Mutating an antibody Fv against a bacterial acyl carrier protein

The target is a bacterial acyl carrier protein: MEEIKQFFKEIGKENIDENSKNLVTNGLIDSLDIMKLVTKIEDFYDQELDMDFIMPENFEDFKTIEAMIKKAFNL

The starting Fv, numbered sequentially along each chain, is: VH: QVQLVQSGAEVKKPGSSVKVSCKASGYTSNKYFINWVRQAPGQGLEYLGIILMLFLDSNYNEKFKGRVTITADKSTSTAYMELSSLRSEDTAVYYCARYQLSSKVRGPPEFVWGQGTMVTVSS VL: DVVMTQSPLSLPVTLGQPASISCRSSQSLVGADGNTYLYWFQQRPGQSPRRLIYQGSNRSSGVPDRFSGSGSGTDFTLKISRVEAEDVGVYYCMQALQILATFGQGTKLEIK

Here is the predicted structure of the unmutated complex.
């Protein structure tokens, strides 16, 4: 949760927090933002995020992003 | 390493369209952008637009919005740029360029350019 | 749009002498992550552009160490410590802070 908030800060989306929902659906983040997030996630966990996990529904909120990370990296 | 190979030169009449292809090789990931840039004879570089290969999401320079369409086929790692309603001032070399964001996992940002495609628009 | 302004636009240089090219952006190129999104490309006559400097000051792989980039924020410099005949061409700075990049006008380096 805290690391995900930091990722959003580092891509210039500081107003997005754990209460923000439907991020992709409502256009709060676009595909460039998703790629920036993917890069931050990969750098933090020092692992490549498999393309099969990189889909819009996995980036709709903090809980969804966290679940994706845990599943992708076997945490 | 990564190579971009573009389709061959084209001669077109005013009012027609051209579609230039750009095939990327050397990577299995779609985590990159393909940029389209043109250069009229004796002129500088002019940016047309960009596509993210992962989502096939395109963004265009406002100057060309409505005339340019950028698409891609993920299965062949090929991006396409189509320019419609051609005019003589569209005569240029058209380049694709691959851009990858910097990361610890993938290394420094890469800009790799295709060989260019000459498009000549004449009556 | 971020406007990129290069100077000089034409740079005649004596072989073996240094060269310096300036690039100025209309706004800071430092992103929220602290990285500088300024790139330099070299285009030799009749060729595609090739990568030279990334993120303001880092040489791309295969670029000779006589090339160096410096600066931050809005003011950037590309230097060639000792110009060689193969350095003839046009040099472009580019910003990639935004999804749609913009280029400087180019600086044509010639041996006089």
């Amino acid at each position: 949760m805290e690391e995900i908030k930091q990722f959003f800060k580092e891509i210039g989306k500081e107003n997005i927090d754990e209460n923000s929902k439907n991020l992709v659906t409502n256009g709060l983040i676009d595909s460039l933002d998703i790629m920036k997030l993917v890069t931050k996630i990969e750098d933090f966990y020092d692992q490549e995020l498999d393309m099969d996990f990189i889909m819009p529904e996995n980036f709709e909120d903090f809980k969804t992003i966290e679940a994706m990370i845990k599943k992708a990296f076997n945490l | 390493q990564v190579q971009l190979v573009q389709s061959g030169a084209e001669v077109k009449k005013p009012g027609s369209s051209v579609k230039v292809s750009c095939k990327a090789s050397g990577y299995t990931s779609n985590k990159y952008f393909i940029n389209w840039v043109r250069q009229a004879p004796g002129q500088g570089l002019e940016y047309l637009g960009i596509i993210l290969m992962l989502f096939l999401d395109s963004n265009y320079n406002e100057k060309f919005k409505g005339r340019v369409t950028i698409t891609a086929d993920k299965s062949t790692s090929t991006a396409y740029m189509e320019l419609s309603s051609l005019r003589s001032e569209d005569t240029a070399v058209y380049y694709c360029a691959r851009y990858q964001l910097s990361s610890k996992v993938r290394g420094p940002p890469e800009f790799v350019w295709g060989q260019g495609t000459m498009v000549t628009v004449s009556s | 749009d971020v406007v990129m302004t290069q100077s000089p636009l034409s740079l005649p240089v004596t072989l073996g002498q240094p060269a310096s090219i300036s690039c100025r952006s209309s706004q800071s190129l430092v992103g929220a992550d602290g990285n500088t999104y300024l790139y330099w490309f070299q285009q030799r006559p009749g060729q595609s552009p090739r990568r030279l400097i990334y993120q303001g000051s880092n040489r791309s792989s295969g670029v000779p160490d006589r090339f160096s980039g410096s600066g931050s924020g809005t003011d950037f410099t590309l230097k060639i410590s000792r110009v060689e005949a193969e350095d003839v061409g046009v040099y472009y700075c580019m910003q990639a802070l935004q999804i749609l990049a913009t280029f400087g006008q180019g600086t044509k380096l010639e041996i006089k």

None of these antibodies has been made or tested, and all structures and binding effects are computed predictions.

1. Predicted summary for light-chain D33N: a large setback. In CDR-L1, D33 forms a salt bridge with target K40 and a backbone-to-backbone hydrogen bond with target E10. Asparagine has nearly the same shape but no charge, which suggests that the salt bridge matters. The mutant cannot be placed reliably on the target, so its contacts are unknown, and the starting design remains the parent sequence.

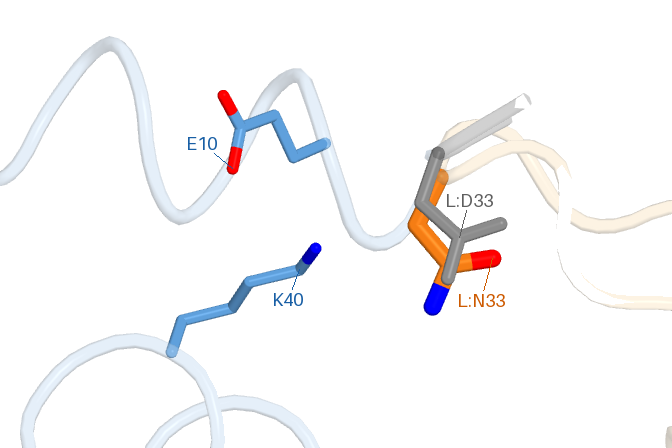
Light-chain D33N beside target E10 and K40, with the old side chain gray, the new one orange and target residues blue. In every panel, a dashed line is a polar contact in that particular model; the discussion ignores those that don't recur across predictions.

2. This mutant carries heavy-chain S103R. Predicted outcome: loss of affinity. The CDR-H3 serine only grazes target T39 and D43, whereas arginine lies against target E42. Some packing is gained elsewhere, but neighboring heavy-chain K104 loses its hydrogen bond to the backbone of target D43. The larger side chain may shift the loop unfavorably, despite a charge that suits this acidic patch. Serine stays.

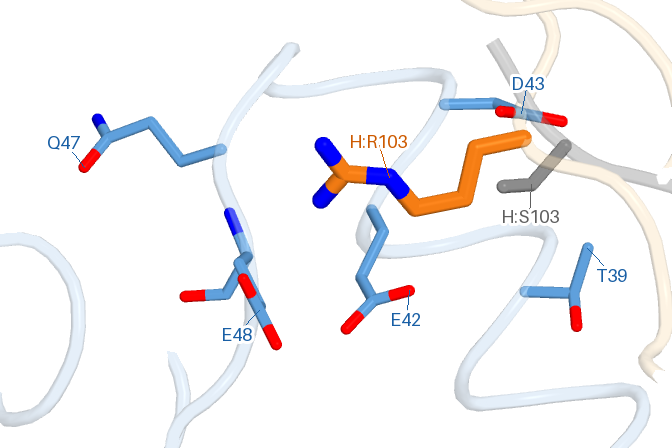
Heavy-chain S103R with target T39, E42, D43, Q47 and E48.

3. Judged against the parent sequence, the mutant with light-chain A32P, D33N and I99M has a far looser predicted hold. In the parent, A32 rests on target E10, D33 pairs with target K40, and I99 meets target L32. No trustworthy arrangement emerges for the mutant. D33N is very damaging alone, so this result says little about the proline or methionine. All three are dropped.

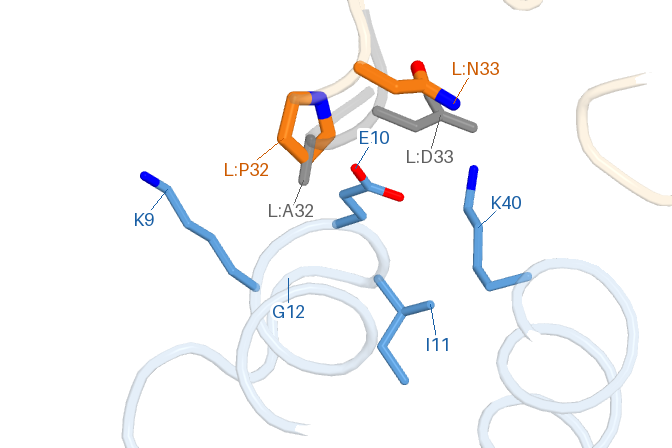
Light-chain A32P and D33N, overlaid on the parent's pose, with target K9, E10, I11, G12 and K40.

4. Under heavy-chain T28D, computed affinity holds steady. This CDR-H1 threonine just brushes target M51, and aspartate makes no lasting contact. The position seems peripheral enough to accept a charge at little cost, and the parent sequence is retained.

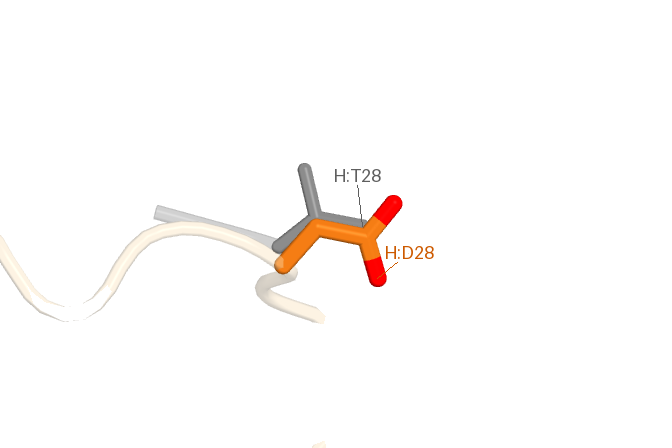
Heavy-chain T28D, with no target residue close enough to draw.

5. On this prediction, heavy-chain F33L, L52P and R106K together would leave binding about the same. Position 33 keeps target M35 but loses L32, position 52 keeps target S31 but loses M35, and position 106 still skims target E42. Nearby contacts rearrange, with heavy-chain L54 now reaching target M35, which may compensate for the smaller side chains. None is carried forward.

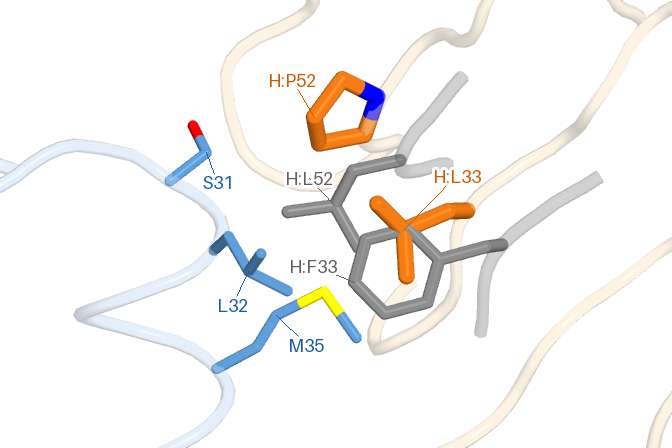
Heavy-chain F33L and L52P with target S31, L32 and M35.

6. Predicted summary for heavy-chain N30L, F55L and S102D: an improvement. Like the asparagine it replaces, L30 lies against target M51, and its hydrophobic side chain plausibly suits methionine better. In CDR-H2, L55 keeps target S31 but gives up I34 and P56. In CDR-H3, D102 adds a faint contact with target D43 to the one with T39, while heavy-chain V105 gains target D46. No single mutation can take the credit, and all three enter the parent sequence.

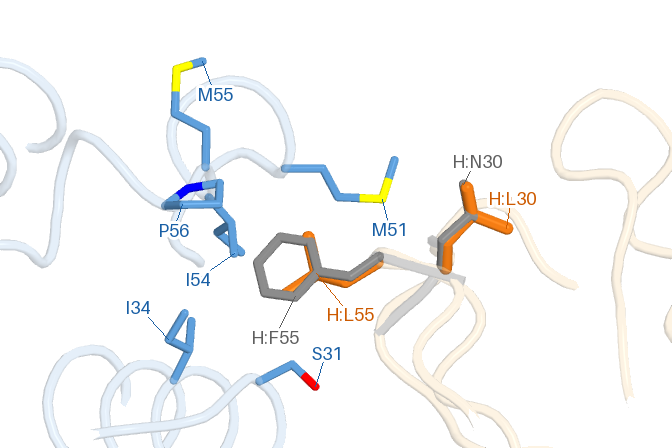
Heavy-chain F55L and N30L with target S31, I34, M51, I54, M55 and P56.

7. The mutation here is heavy-chain L101N. Predicted outcome: a large loss of affinity. This CDR-H3 leucine nestles against target M35 and K36, whereas asparagine manages only a glancing contact with target T39. Along the loop, heavy-chain K104 loses contacts with target D43, and heavy-chain V105 leaves target E42. The leucine appears to be a hydrophobic anchor for the loop, and it stays.

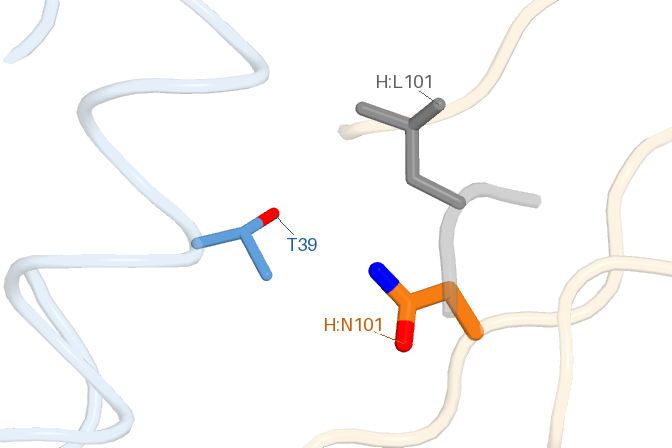
Heavy-chain L101N near target T39, with the parent overlaid on the mutant's pose.

8. Compared with the parent sequence, the mutant combining heavy-chain D102S with light-chain L29F and A32S has a modelled hold that is neither firmer nor looser. Position 102 still grazes target T39, and position 29 makes no steady contact either way. Where alanine only brushes the target, S32 hydrogen-bonds to the backbone of target K9, E10 and G12. Light-chain Y37 and L97 also gain target K36. The new hydrogen bonds may merely repay the cost of displacing water. The parent is unchanged.

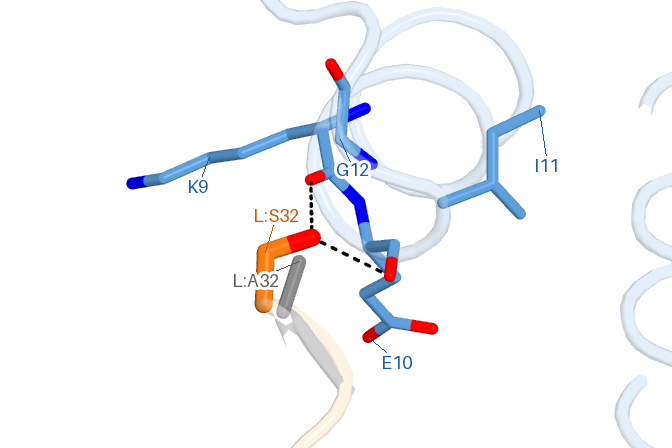
Light-chain A32S with target K9, E10, I11 and G12.

9. Under heavy-chain K31Y, predicted affinity goes down sharply. This CDR-H1 lysine lies along target M35, M51 and I54, forms a salt bridge with target E42 and hydrogen-bonds to the backbone of target L49. A rigid, neutral tyrosine probably cannot replace a flexible hydrocarbon stem with a charged tip, though the mutant's placement is too uncertain to show its contacts. Lysine is kept.

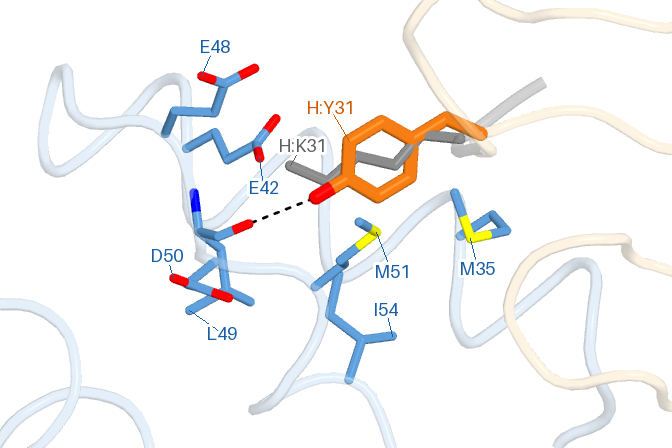
Heavy-chain K31Y with target M35, E42, E48, L49, M51 and I54.

10. On this prediction, heavy-chain L30G and K104R with light-chain D33N would make binding much weaker. In the parent, L30 covers target M51, K104 hydrogen-bonds with target D43, and D33 bridges to target K40. The mutant yields no dependable model of the complex. D33N could again account for the loss, so the heavy-chain mutations cannot be judged separately. The set is discarded.

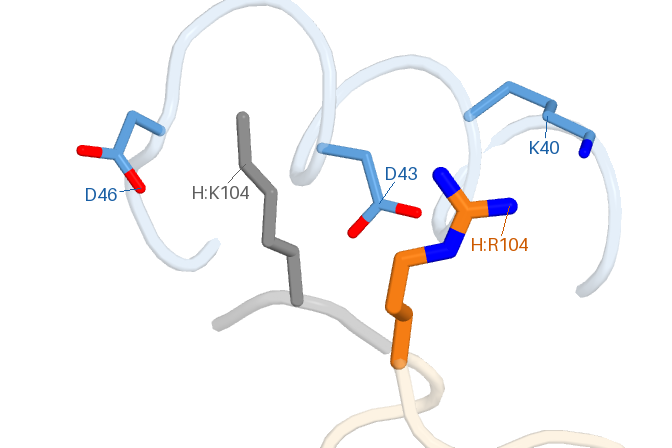
Heavy-chain K104R, overlaid on the parent's pose, with target K40, D43 and D46.

11. Predicted summary for heavy-chain S29N: a neutral change. Serine sits at the fringe of target M51, and the longer asparagine also skims target E48. Neither engages firmly, which probably explains why this CDR-H1 swap matters so little. The parent sequence stands.

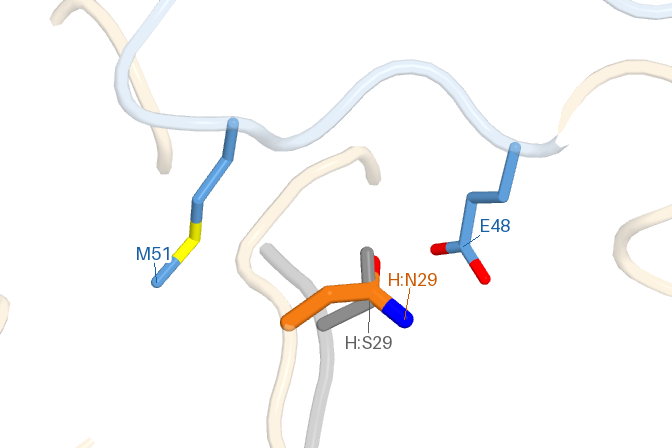
Heavy-chain S29N with target E48 and M51.

12. This mutant carries heavy-chain D102A. Predicted outcome: gain of affinity. Aspartate lightly touches target T39 and D43, and alanine only T39, while heavy-chain V105 and R106 lose packing on target D46 and E48, respectively. Removing a negative charge near target D43 may relieve repulsion. However, serine also removes it in mutant 8, amid other mutations, without a net gain, so the explanation is incomplete. A102 joins the parent sequence.

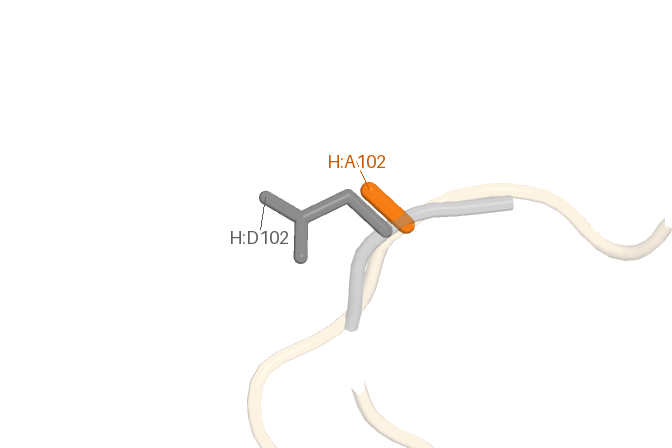
Heavy-chain D102A, with no target residue close enough to draw.

13. Judged against the parent sequence, the mutant with light-chain G31L, S60A and Q98K has a firmer predicted hold. Glycine makes no steady contact, but L31 in CDR-L1 reaches target I11, pairing two hydrophobic side chains. Position 60 stays off the target, and position 98 still only brushes target L32. Heavy-chain F33, L55 and L101 gain packing, while heavy-chain K104 loses a hydrogen bond. The leucine is a plausible cause, though it is not tested alone. All three are carried forward.

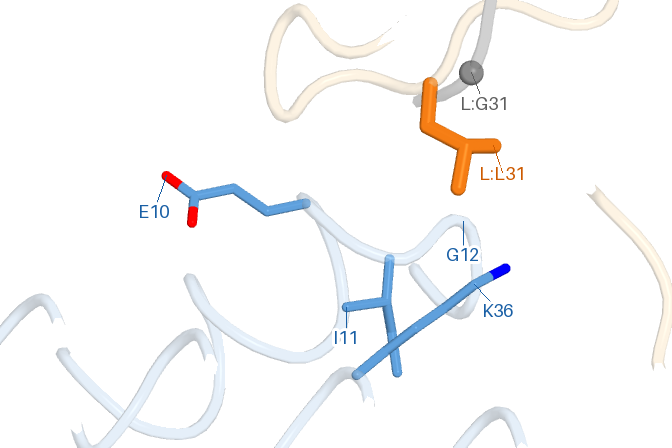
Light-chain G31L with target E10, I11, G12 and K36.

14. Under heavy-chain F33V, computed affinity falls steeply. The CDR-H1 phenylalanine spans target S31, L32 and M35, whereas valine makes no stable contact. Heavy-chain L52 and L101 also lose target M35 and L32, respectively. Leucine is tolerated here among the mutations of mutant 5, so the requirement may be enough hydrophobic reach to meet the helix, with or without a ring. Phenylalanine stays.

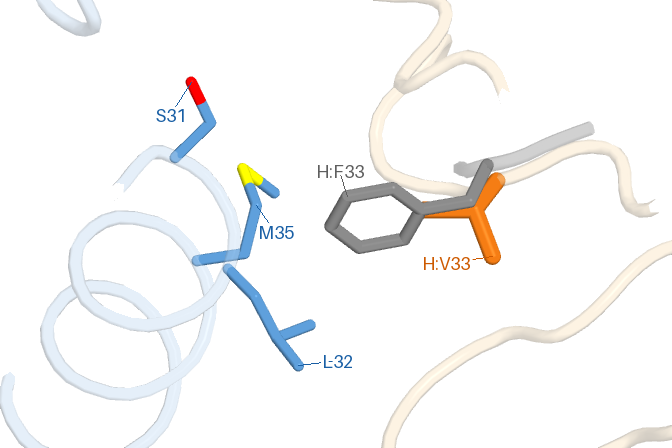
Heavy-chain F33V with target S31, L32 and M35.

15. On this prediction, heavy-chain A102T and V105Q with light-chain Y37E would make binding no different. Position 102 still grazes target T39, and position 105 trades packing on target E48 for a hydrogen bond to target D46. Light-chain E37 scarcely reaches target K36, on which tyrosine rests, and light-chain D33 loses its backbone hydrogen bond with target E10. Gains and losses may cancel, and the parent sequence is retained.

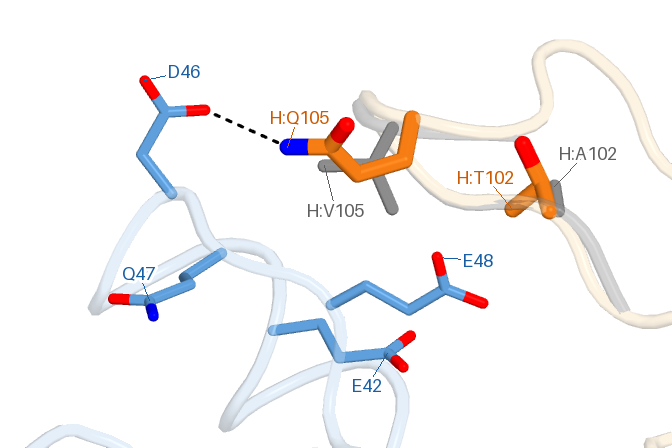
Heavy-chain V105Q and A102T with target E42, D46, Q47 and E48.

16. Predicted summary for heavy-chain A102L: a neutral change. Despite its size, leucine touches target T39 as lightly as alanine does, suggesting that there is no pocket to fill. Heavy-chain V105 gains target E42, D46 and Q47, but heavy-chain R106 loses its salt bridge with target E48, and heavy-chain L55 leaves target P56. Alanine remains.

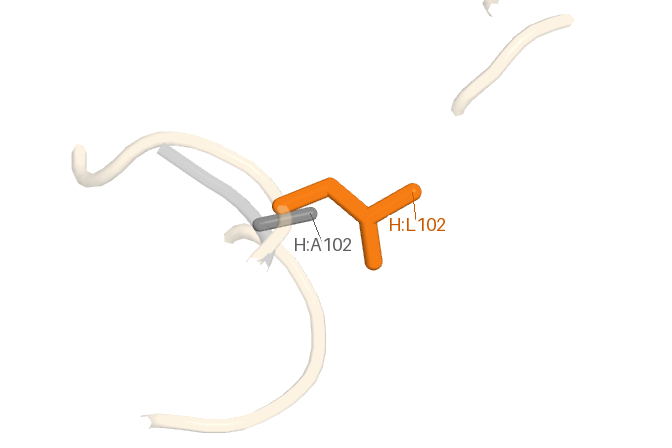
Heavy-chain A102L, with no target residue close enough to draw.

17. The mutation here is heavy-chain K104S. Predicted outcome: no change in affinity. Both residues hydrogen-bond to target D43 through their own backbone, and serine replaces lysine's packing with a side-chain hydrogen bond to the same aspartate. The positive charge seems dispensable, perhaps because the backbone contact survives. The parent sequence keeps lysine.

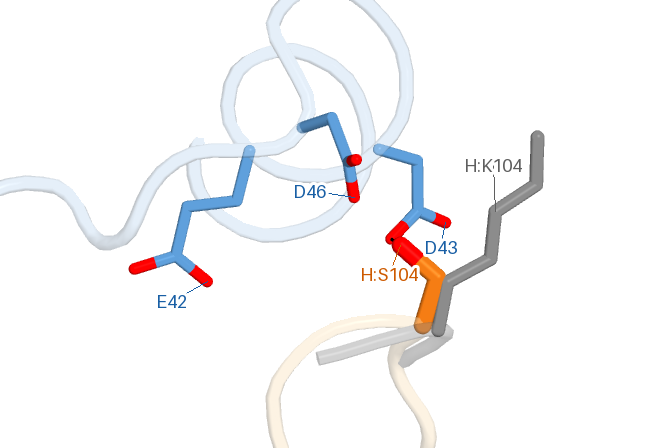
Heavy-chain K104S with target E42, D43 and D46.

18. Compared with the parent sequence, the mutant with heavy-chain S29W, L54F and L101E has a far looser predicted hold. W29 loses serine's faint contact with target M51, and F54 keeps target I54 but not M51. E101 forms a salt bridge with target K36, at the price of leucine's packing across target L32, M35, K36 and T39. As in mutant 7, a polar residue here probably removes the loop's anchor, although the other mutations may contribute. None is kept.

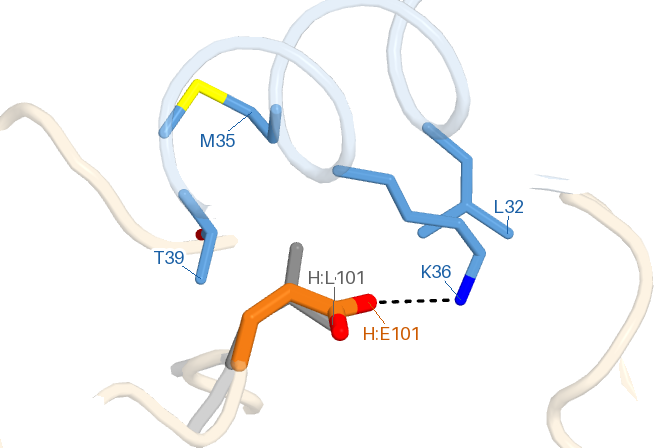
Heavy-chain L101E with target L32, M35, K36 and T39.

The best design overall is mutant 13, which is predicted to bind far better than the start. It carries heavy-chain N30L, F55L and S102A, and light-chain G31L, S60A and Q98K, and its interface is modelled with confidence.

Its sequence is: VH: QVQLVQSGAEVKKPGSSVKVSCKASGYTSLKYFINWVRQAPGQGLEYLGIILMLLLDSNYNEKFKGRVTITADKSTSTAYMELSSLRSEDTAVYYCARYQLASKVRGPPEFVWGQGTMVTVSS VL: DVVMTQSPLSLPVTLGQPASISCRSSQSLVLADGNTYLYWFQQRPGQSPRRLIYQGSNRASGVPDRFSGSGSGTDFTLKISRVEAEDVGVYYCMQALKILATFGQGTKLEIK

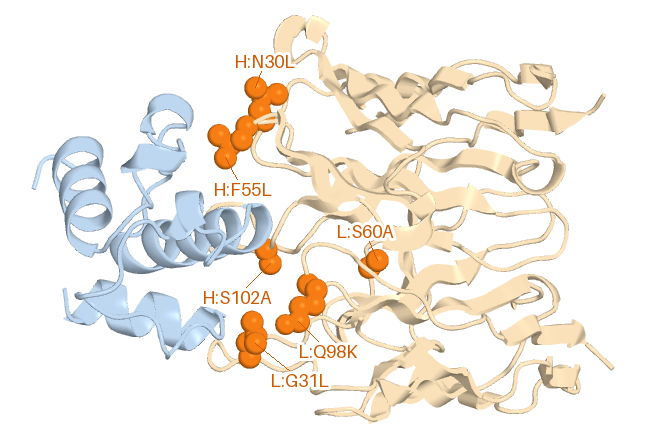
The whole final complex, with the target pale blue, the binder pale orange and side chains that differ from the start as orange spheres.

Against this target, the predictions favor a hydrophobic center flanked by matched charges. Heavy-chain F33 and L101 cover the helical surface around target L32 and M35, and both positions appear to need sizable nonpolar side chains. Heavy-chain position 31 favors lysine, which combines packing with a salt bridge to target E42, while light-chain position 33 favors aspartate opposite target K40.

Around that center, leucines at heavy-chain 30 and light-chain 31 meet target M51 and I11, and each belongs to a group of mutations with a predicted gain. Heavy-chain 102 favors alanine over aspartate, with no further benefit from leucine, and heavy-chain 28, 29 and 104 tolerate the small polar replacements tried. The predictions argue against shrinking heavy-chain F33 to valine, making heavy-chain L101 polar, replacing heavy-chain K31 with tyrosine, neutralizing light-chain D33 or putting arginine at heavy-chain 103. They also favor keeping the central packing over trading it for a new salt bridge.